# Reviewing minibinder mutants against a DUF3305 protein

The target was a DUF3305 domain-containing protein from Rhodospirillales, possibly a single domain of it.

Target sequence: MEALTEGAGAARLRVGVVLERTVSAGPWAATEWRVTDLIIGGGPEAAPQTLAAGPGWERLYAGNLEIQLFRDAIAGYLHNLGSAQPVVYVILRPDEEGDGMHPFHLTVCPVDAQDYLVGGAEVVETVAMPAAIRAWLQAFIDRHPRPEPFRKRRQTAKTATTDEAANGGGPQACGVAREGRR

Starting binder, a 73-residue helical design: NKKKKEKKEAYKKIKKLFLQARQFKKLMKQYNPKDNKDFYKSLEKNYNKVLKKIKKEGSKDEFSEEISKLFKQ

Structure prediction before any mutation:
Amino acid sequence: MEALTEGAGAARLRVGVVLERTVSAGPWAATEWRVTDLIIGGGPEAAPQTLAAGPGWERLYAGNLEIQLFRDAIAGYLHNLGSAQPVVYVILRPDEEGDGMHPFHLTVCPVDAQDYLVGGAEVVETVAMPAAIRAWLQAFIDRHPRPEPFRKRRQTAKTATTDEAANGGGPQACGVAREGRR
Amino acid sequence: NKKKKEKKEAYKKIKKLFLQARQFKKLMKQYNPKDNKDFYKSLEKNYNKVLKKIKKEGSKDEFSEEISKLFKQ
Repeated sequence: MEALTEGAGAARLRVGVVLERTVSAGPWAATEWRVTDLIIGGGPEAAPQTLAAGPGWERLYAGNLEIQLFRDAIAGYLHNLGSAQPVVYVILRPDEEGDGMHPFHLTVCPVDAQDYLVGGAEVVETVAMPAAIRAWLQAFIDRHPRPEPFRKRRQTAKTATTDEAANGGGPQACGVAREGRR
Repeated sequence: NKKKKEKKEAYKKIKKLFLQARQFKKLMKQYNPKDNKDFYKSLEKNYNKVLKKIKKEGSKDEFSEEISKLFKQ
């Protein structure tokens, strides 16, 4: 895979997104969207375009996004990697015009994905994590020492009275704590 | 005409809530509750909030109850 990464362990990875729209019967929707492919290293810098189509379905290239990694989200990345099937979360947003959807955000942090899902305006889809992305993510994790758990830098005015590695109710974010600040 | 529009809006709202619940449940299935208690608790809390909204919307009238039964499969 020649587009393995722009550098193993780099904090950013360019990824092209391929979507598929299908019309299906049932209560869930006449139209369903799924992510069918990720293009490691990215695809063309071009407007979204149809790649193939048939009765009741359309596959389209939706453009490029970046997955960005953060050191304070490593716990979340490890959580994903340790699950039965690691995934990439693809956040889809309705187009401004028409009835289409487009990828808005890519993440490998489940906390980040939950925050979008709580917001309710976007659809959170998953796709099995490609081996190249898994390797890239692992390299990033291996290169960055994990922060000590429960060691906090919160600006709590009164926390300093006997402040030595006290265990306790410090938030332990799985990954990107405070992700809801987007 | 007015009732048809109200039914359409109720259908859309209930469908959206069930989709959201389905996505939360999918996320909960991916993660082991024992491996990350705080994160899993957060998932459960948010999932239960959505279920509460579904119960509220689904009990508003007979049509809403029928729609809720449709999506519970």

The target's site centred on a helical stretch from Pro110 to Val118, flanked by His79, Asn80, Ser83 and Tyr89, with Trp28 on an outlying loop. The binder engaged it through helices 1 and 2 and the loop between them.

All structures and binding changes here were computed, and none was measured. Each mutant was built on and compared with the template, the best design up to that point. Mutations always refer to the binder.

## K15L + K16N + S42T

Predicted affinity fell sharply with K15L + K16N + S42T, and the model could not place the binder reliably. In the template, Lys15 lay against target Trp28, Lys16 grazed target Gly120, and Ser42 hydrogen-bonded to target Gln114. Threonine kept the hydroxyl, but its methyl may have crowded that bond.

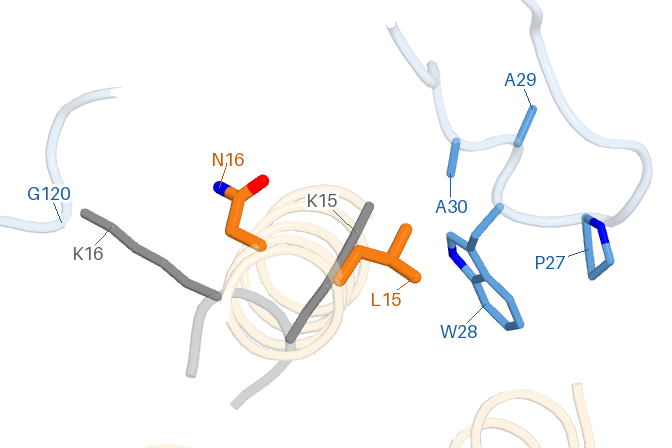
K15L and K16N near target Trp28 and Gly120, with old side chains gray, new ones orange and target residues blue. These views use one predicted model apiece and draw its polar contacts as dashes; the text counts only contacts that most of the models share.

## Q30I + L43M + F71A

Q30I + L43M + F71A ranked far worse and gave no dependable complex. Isoleucine could not reproduce Gln30's hydrogen bonds to target Asn80, Ser83 and Tyr89, a plausible cause. Leu43 had rested on target Gln114, while Phe71 had no lasting target contact.

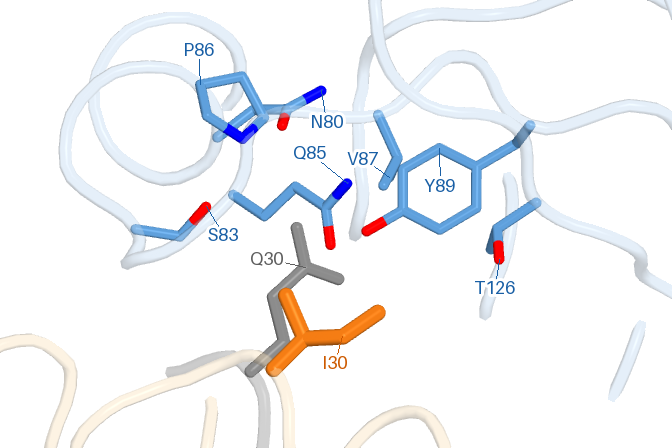
Q30I beside target Asn80, Ser83 and Tyr89.

## K26R + F39L + L43V

With K26R + F39L + L43V, predicted binding was much weaker and the pose uncertain. Phe39 had covered target Pro110, Val111 and Gln114, and shrinking it along with Leu43 may have loosened helix 2. Lys26 had hydrogen-bonded to target Thr126.

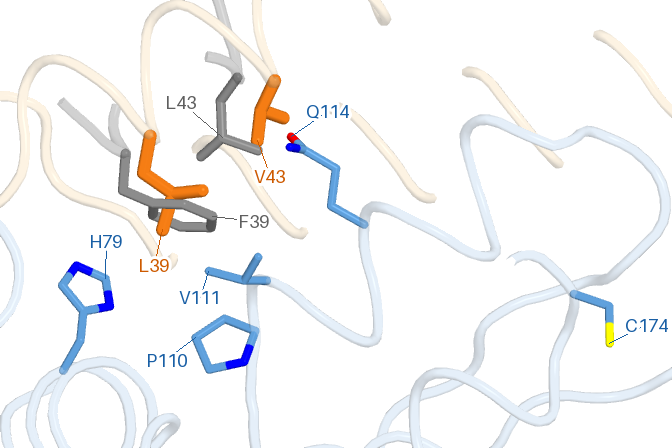
F39L and L43V near target Pro110, Val111 and Gln114.

## R22L + L43S + L70F

R22L + L43S + L70F greatly reduced predicted binding. Ser43 kept the backbone hydrogen bond to target Gln114 and replaced leucine's packing with further hydrogen bonding. Elsewhere, Gln30 lost its bond to target Asn80 and its packing on Ser83, and Asn46 left target Val118. Positions 22 and 70 made no persistent target contact before or after.

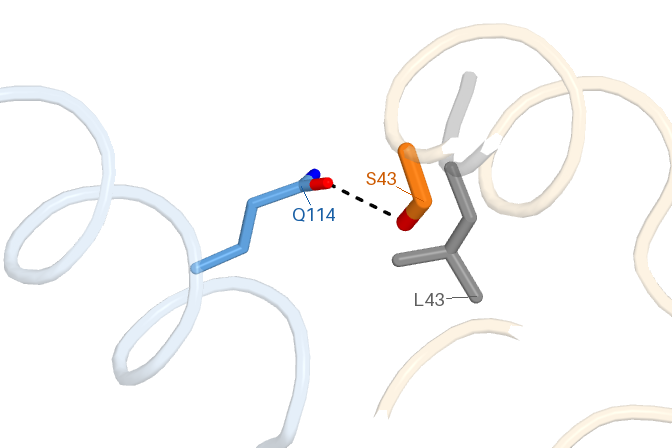
L43S beside target Gln114.

## R22K + L43A + N46S

The R22K + L43A + N46S mutant ranked much worse, with no trustworthy pose. Asn46 had bonded to target Gln114 and touched Val118, and serine may have been too short to do either. Leu43's packing side chain was trimmed too, while Arg22 had no regular target partner.

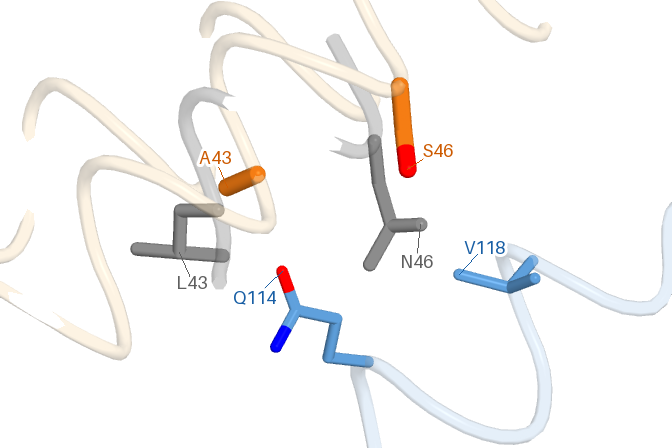
N46S and L43A near target Gln114 and Val118.

## Y11M + F39N + F71H

Y11M + F39N + F71H lowered predicted affinity steeply and left the docking unresolved. Only Phe39 had been in steady contact, and a small polar amide was probably a poor cover for target Pro110 and Val111.

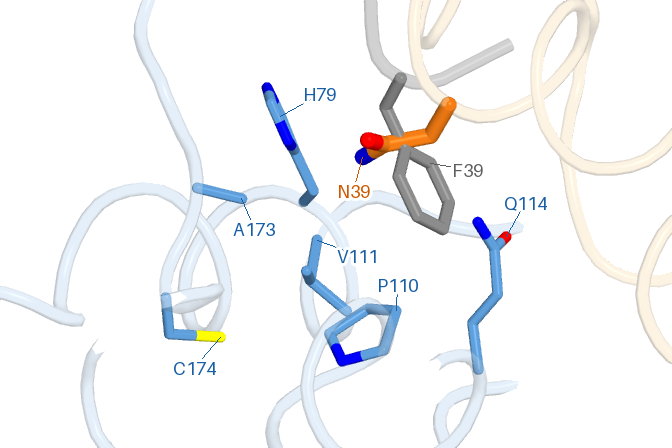
F39N near target Pro110, Val111 and Gln114.

## Y11G + Q30A + L43H

Predicted binding was far weaker for Y11G + Q30A + L43H, which found no reliable placement. Alanine removed the amide that bonded to target Asn80, Ser83 and Tyr89, and histidine replaced the leucine against target Gln114. Glycine may also have destabilized helix 1.

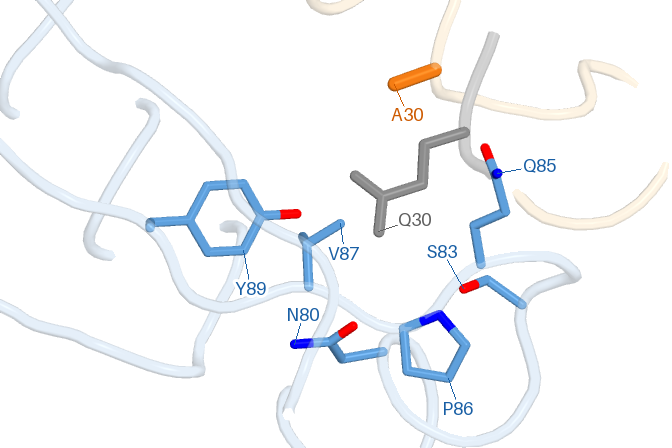
Q30A beside target Asn80, Ser83 and Tyr89.

## L19Y + N36D + L43R

L19Y + N36D + L43R ranked far below the template. Unlike leucine, Tyr19 engaged the target, packing against Glu32 and Val123 and hydrogen-bonding to Glu125 and the Trp33 backbone. Arg43 bonded to target Tyr89 and Gln114, and new salt bridges formed nearby.

However, Asp36 only brushed target His79, where asparagine had bonded and packed. Tyr31 left target Asn80, and Phe39's packing and Asn46's bond on target Gln114 disappeared. The peripheral gains apparently could not offset these central losses.

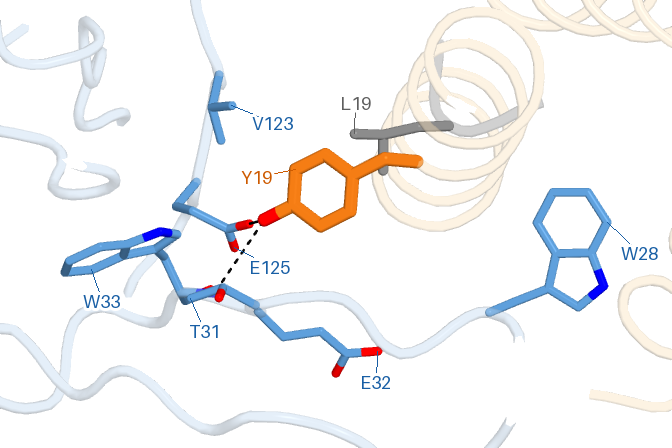
L19Y among target Glu32, Trp33, Val123 and Glu125.

## R22E + F24A + F71Y

R22E + F24A + F71Y caused a large drop in predicted affinity, with no convincing pose. Of these positions, only Phe24 had held the target, across Gln114, Leu117 and Val118. Alanine likely left that largely nonpolar patch uncovered.

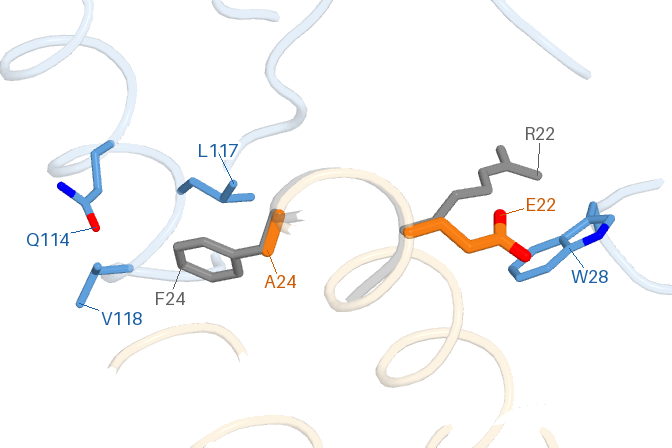
F24A and R22E, overlaid on the template's pose, with target Gln114, Leu117 and Val118.

## K4L + K15R + L27F

Predicted binding was stronger with K4L + K15R + L27F, which became the template. Phe27 kept leucine's contacts with target Tyr89 and Gln114 and extended to Ala113, Leu117 and Val124, suggesting a better-filled hydrophobic hollow. Position 15 moved from target Trp28 to Ala30, with arginine hydrogen-bonding to the Thr31 backbone. Position 4 still made no stable contact.

Lys16 gained a bond to the target's Gly120 backbone, while Gln30 and Asn36 lost theirs to target Asn80 and His79. No mutation could be credited alone.

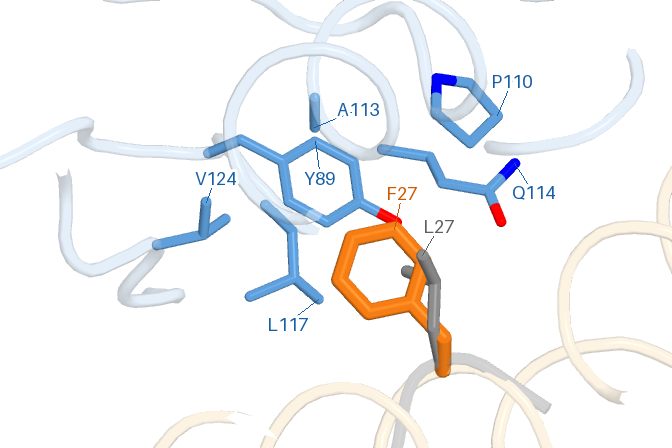
L27F among target Tyr89, Ala113, Gln114, Leu117 and Val124.

## N1S + N36F + F39L

N1S + N36F + F39L ranked far worse than the new template, and its pose was unreliable. Asn1 had no steady contact, Asn36 lay on target His79, and Phe39 spanned target His79, Pro110, Val111 and Gln114. F39L had now appeared twice in much weaker predictions, hinting that the ring mattered.

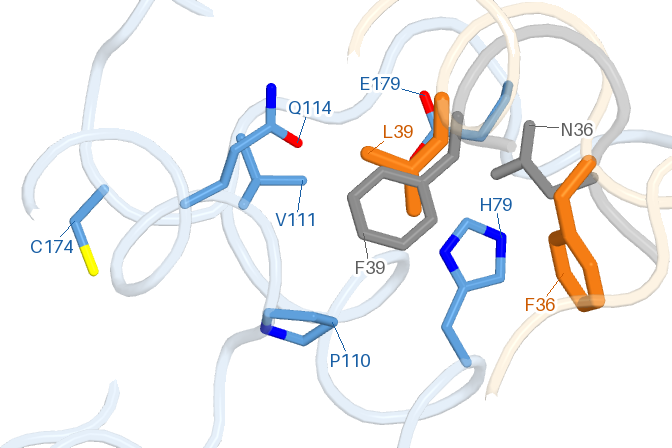
F39L and N36F near target His79, Pro110 and Val111.

## Q30M + S42Y + L43I

Q30M + S42Y + L43I sharply reduced predicted binding, and no clear complex emerged. Methionine matched glutamine's length but lacked the amide that bonded to target Ser83, Tyr89 and the Gln85 backbone. Tyrosine may also have been too bulky where Ser42 and Leu43 met target Gln114.

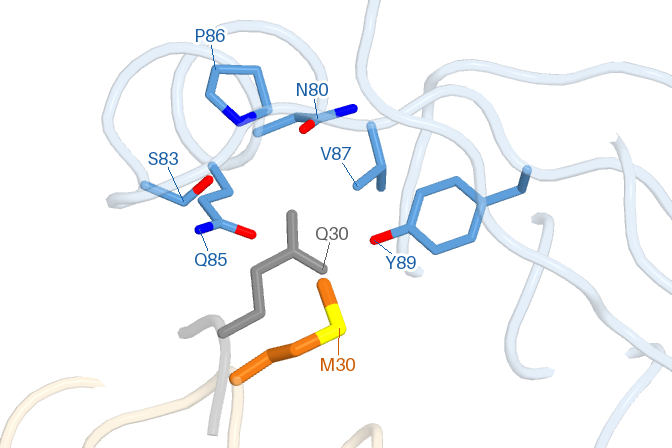
Q30M near target Ser83, Gln85 and Tyr89.

## Q20A + F27Y + F63W

For Q20A + F27Y + F63W, predicted affinity fell a long way and the placement was doubtful. Alanine gave up Gln20's bond to the target's Leu117 backbone, and tyrosine added a hydroxyl that Phe27's mostly nonpolar surroundings may not have accommodated. Phe63 had leaned on target Trp28.

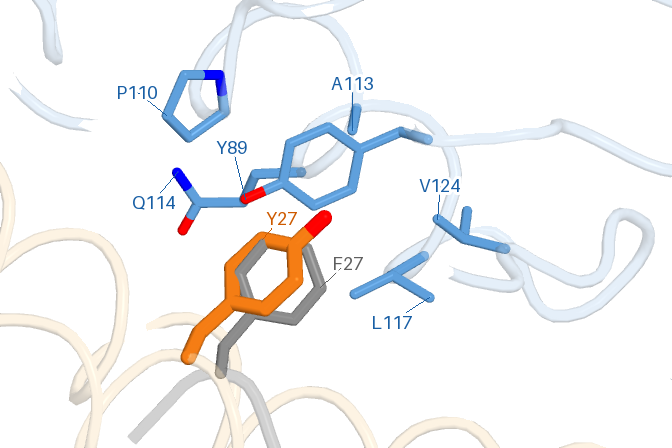
F27Y among target Tyr89, Ala113, Leu117 and Val124.

## K7V + K16E + F24P

The K7V + K16E + F24P mutant had far weaker predicted binding and no settled pose. Proline removed the ring covering target Leu117 and Val118 and probably distorted helix 1. Glutamate could not donate Lys16's hydrogen bond to the target's Gly120 backbone. Lys7 had only skimmed target Trp28.

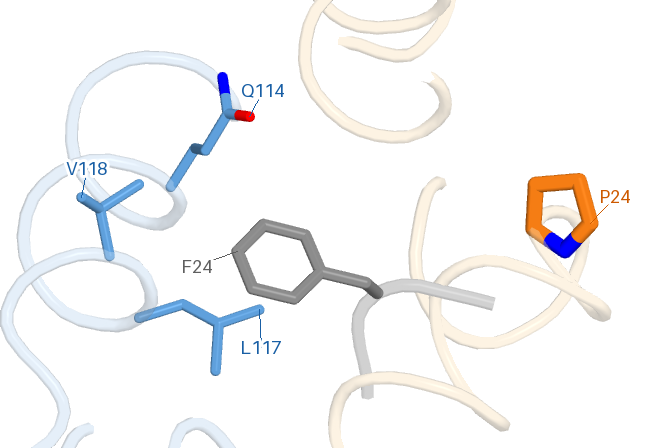
F24P, overlaid on the template's pose, with target Gln114, Leu117 and Val118.

## R15H + F24N + D38W

R15H + F24N + D38W ranked much worse and could not be docked with confidence. Asparagine, like alanine and proline, offered little to replace Phe24's broad nonpolar face. Histidine probably lacked Arg15's reach to target Ala30 and Thr31. Asp38 had no consistent target contact.

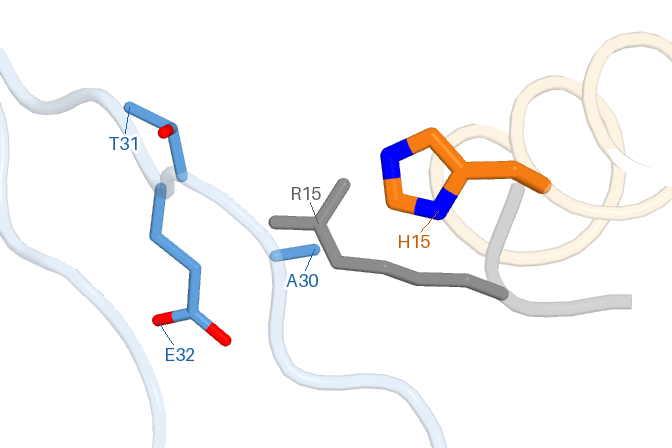
R15H near target Ala30, Thr31 and Glu32.

## Q23G + N36F + L43A

Q23G + N36F + L43A improved predicted binding and was carried forward as the template. Phe36 extended asparagine's packing from target His79 to Pro110. Ala43 exchanged packing on target Gln114 for a backbone hydrogen bond. Gly23 just touched target Leu117, giving up glutamine's packing and its bond to the Val124 backbone.

Arg15 gained a salt bridge to target Glu32, and Gln30 recovered its bond to target Asn80. Tyr11, Lys16 and Lys26 lost hydrogen bonds to target Trp28, Gly120 and Thr126, respectively. N36F and L43A had each featured in a poorly ranked mutant, so their companions or the template evidently mattered.

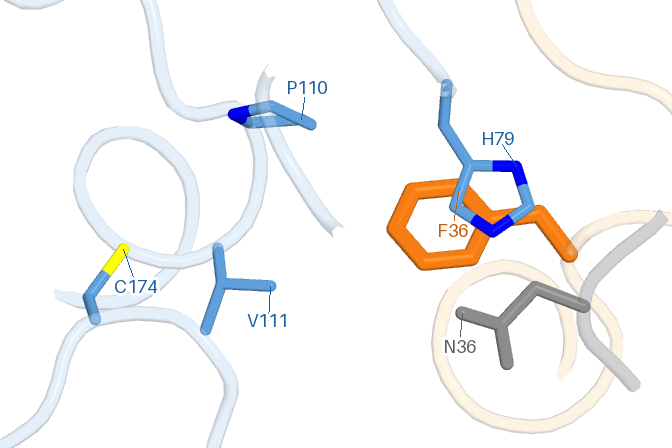
N36F beside target His79 and Pro110.

## Q20Y + Y31Q + A43L

Predicted affinity dropped heavily with Q20Y + Y31Q + A43L, leaving the binding mode uncertain. Tyr31 had packed against target His79, Asn80 and Pro110 while bonding to Tyr89, a dual role glutamine was unlikely to fill. Gln20's amide, bonded to the target's Leu117 backbone, went too. Leu43, present in earlier templates, seemed a less likely cause.

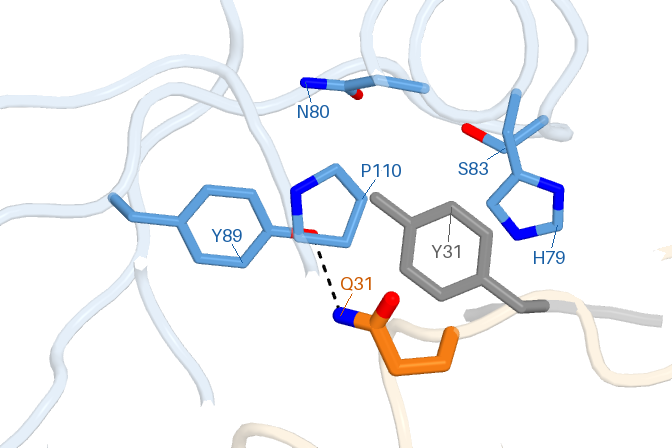
Y31Q among target His79, Asn80, Tyr89 and Pro110.

## R15Y + R22E + A43F

R15Y + R22E + A43F gave much weaker predicted binding and no credible pose. Arg15 and Arg22 had both formed salt bridges with target Glu32; tyrosine was uncharged, and glutamate would be expected to repel it. Phe43 may also have crowded target Gln114.

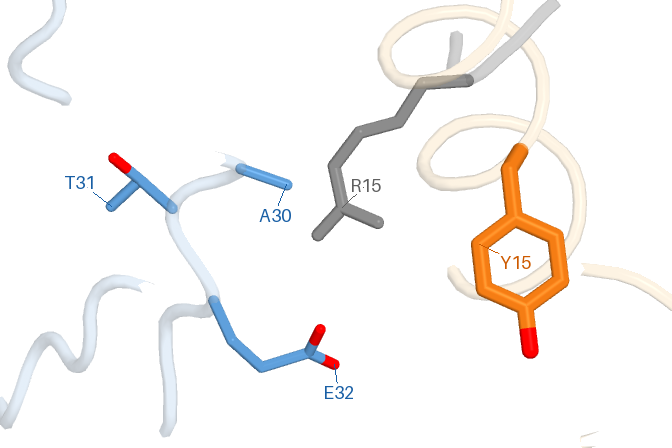
R15Y, overlaid on the template's pose, near target Ala30, Thr31 and Glu32.

## The final design and what the target wants

The best design carried K4L + K15R + Q23G + L27F + N36F + L43A. It ranked better than the start, with a confidently predicted interface.

Final sequence: NKKLKEKKEAYKKIRKLFLQARGFKKFMKQYNPKDFKDFYKSAEKNYNKVLKKIKKEGSKDEFSEEISKLFKQ

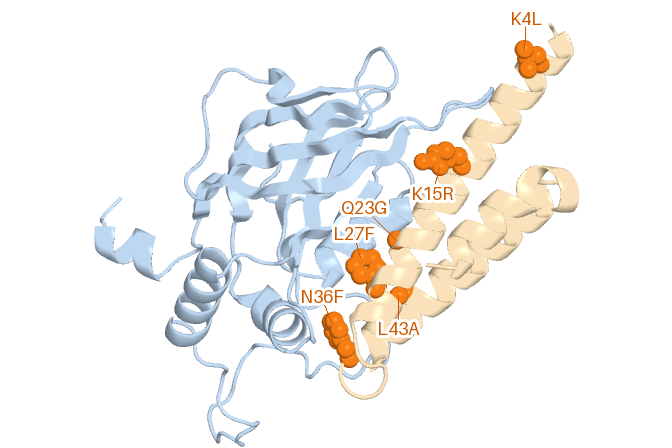
The final complex, target pale blue and binder pale orange, with side chains that differ from the start as orange spheres.

Because mutations always came in groups, these preferences are inferences. The predictions favored aromatic cover of the target's central helix: binder Phe24 on Leu117 and Val118, Phe27 between Tyr89 and Leu117, Phe39 on Pro110 and Val111, and Tyr31 and Phe36 against His79 and Pro110.

Around that core, they favored polar partners: binder Gln30 for target Asn80, Ser83 and Tyr89, Gln20 for the target's Leu117 backbone, and Ser42 and Asn46 for target Gln114, with alanine sufficient at 43. Positive charges suited the acidic edge, where binder Arg15 and Arg22 met target Glu32 and Lys26 met target Glu125. The start of helix 1 packed against target Trp28.

The predictions argued against shrinking Phe24 or Phe39, removing the Gln30 amide, placing acid opposite target Glu32, and trading central contacts for peripheral ones.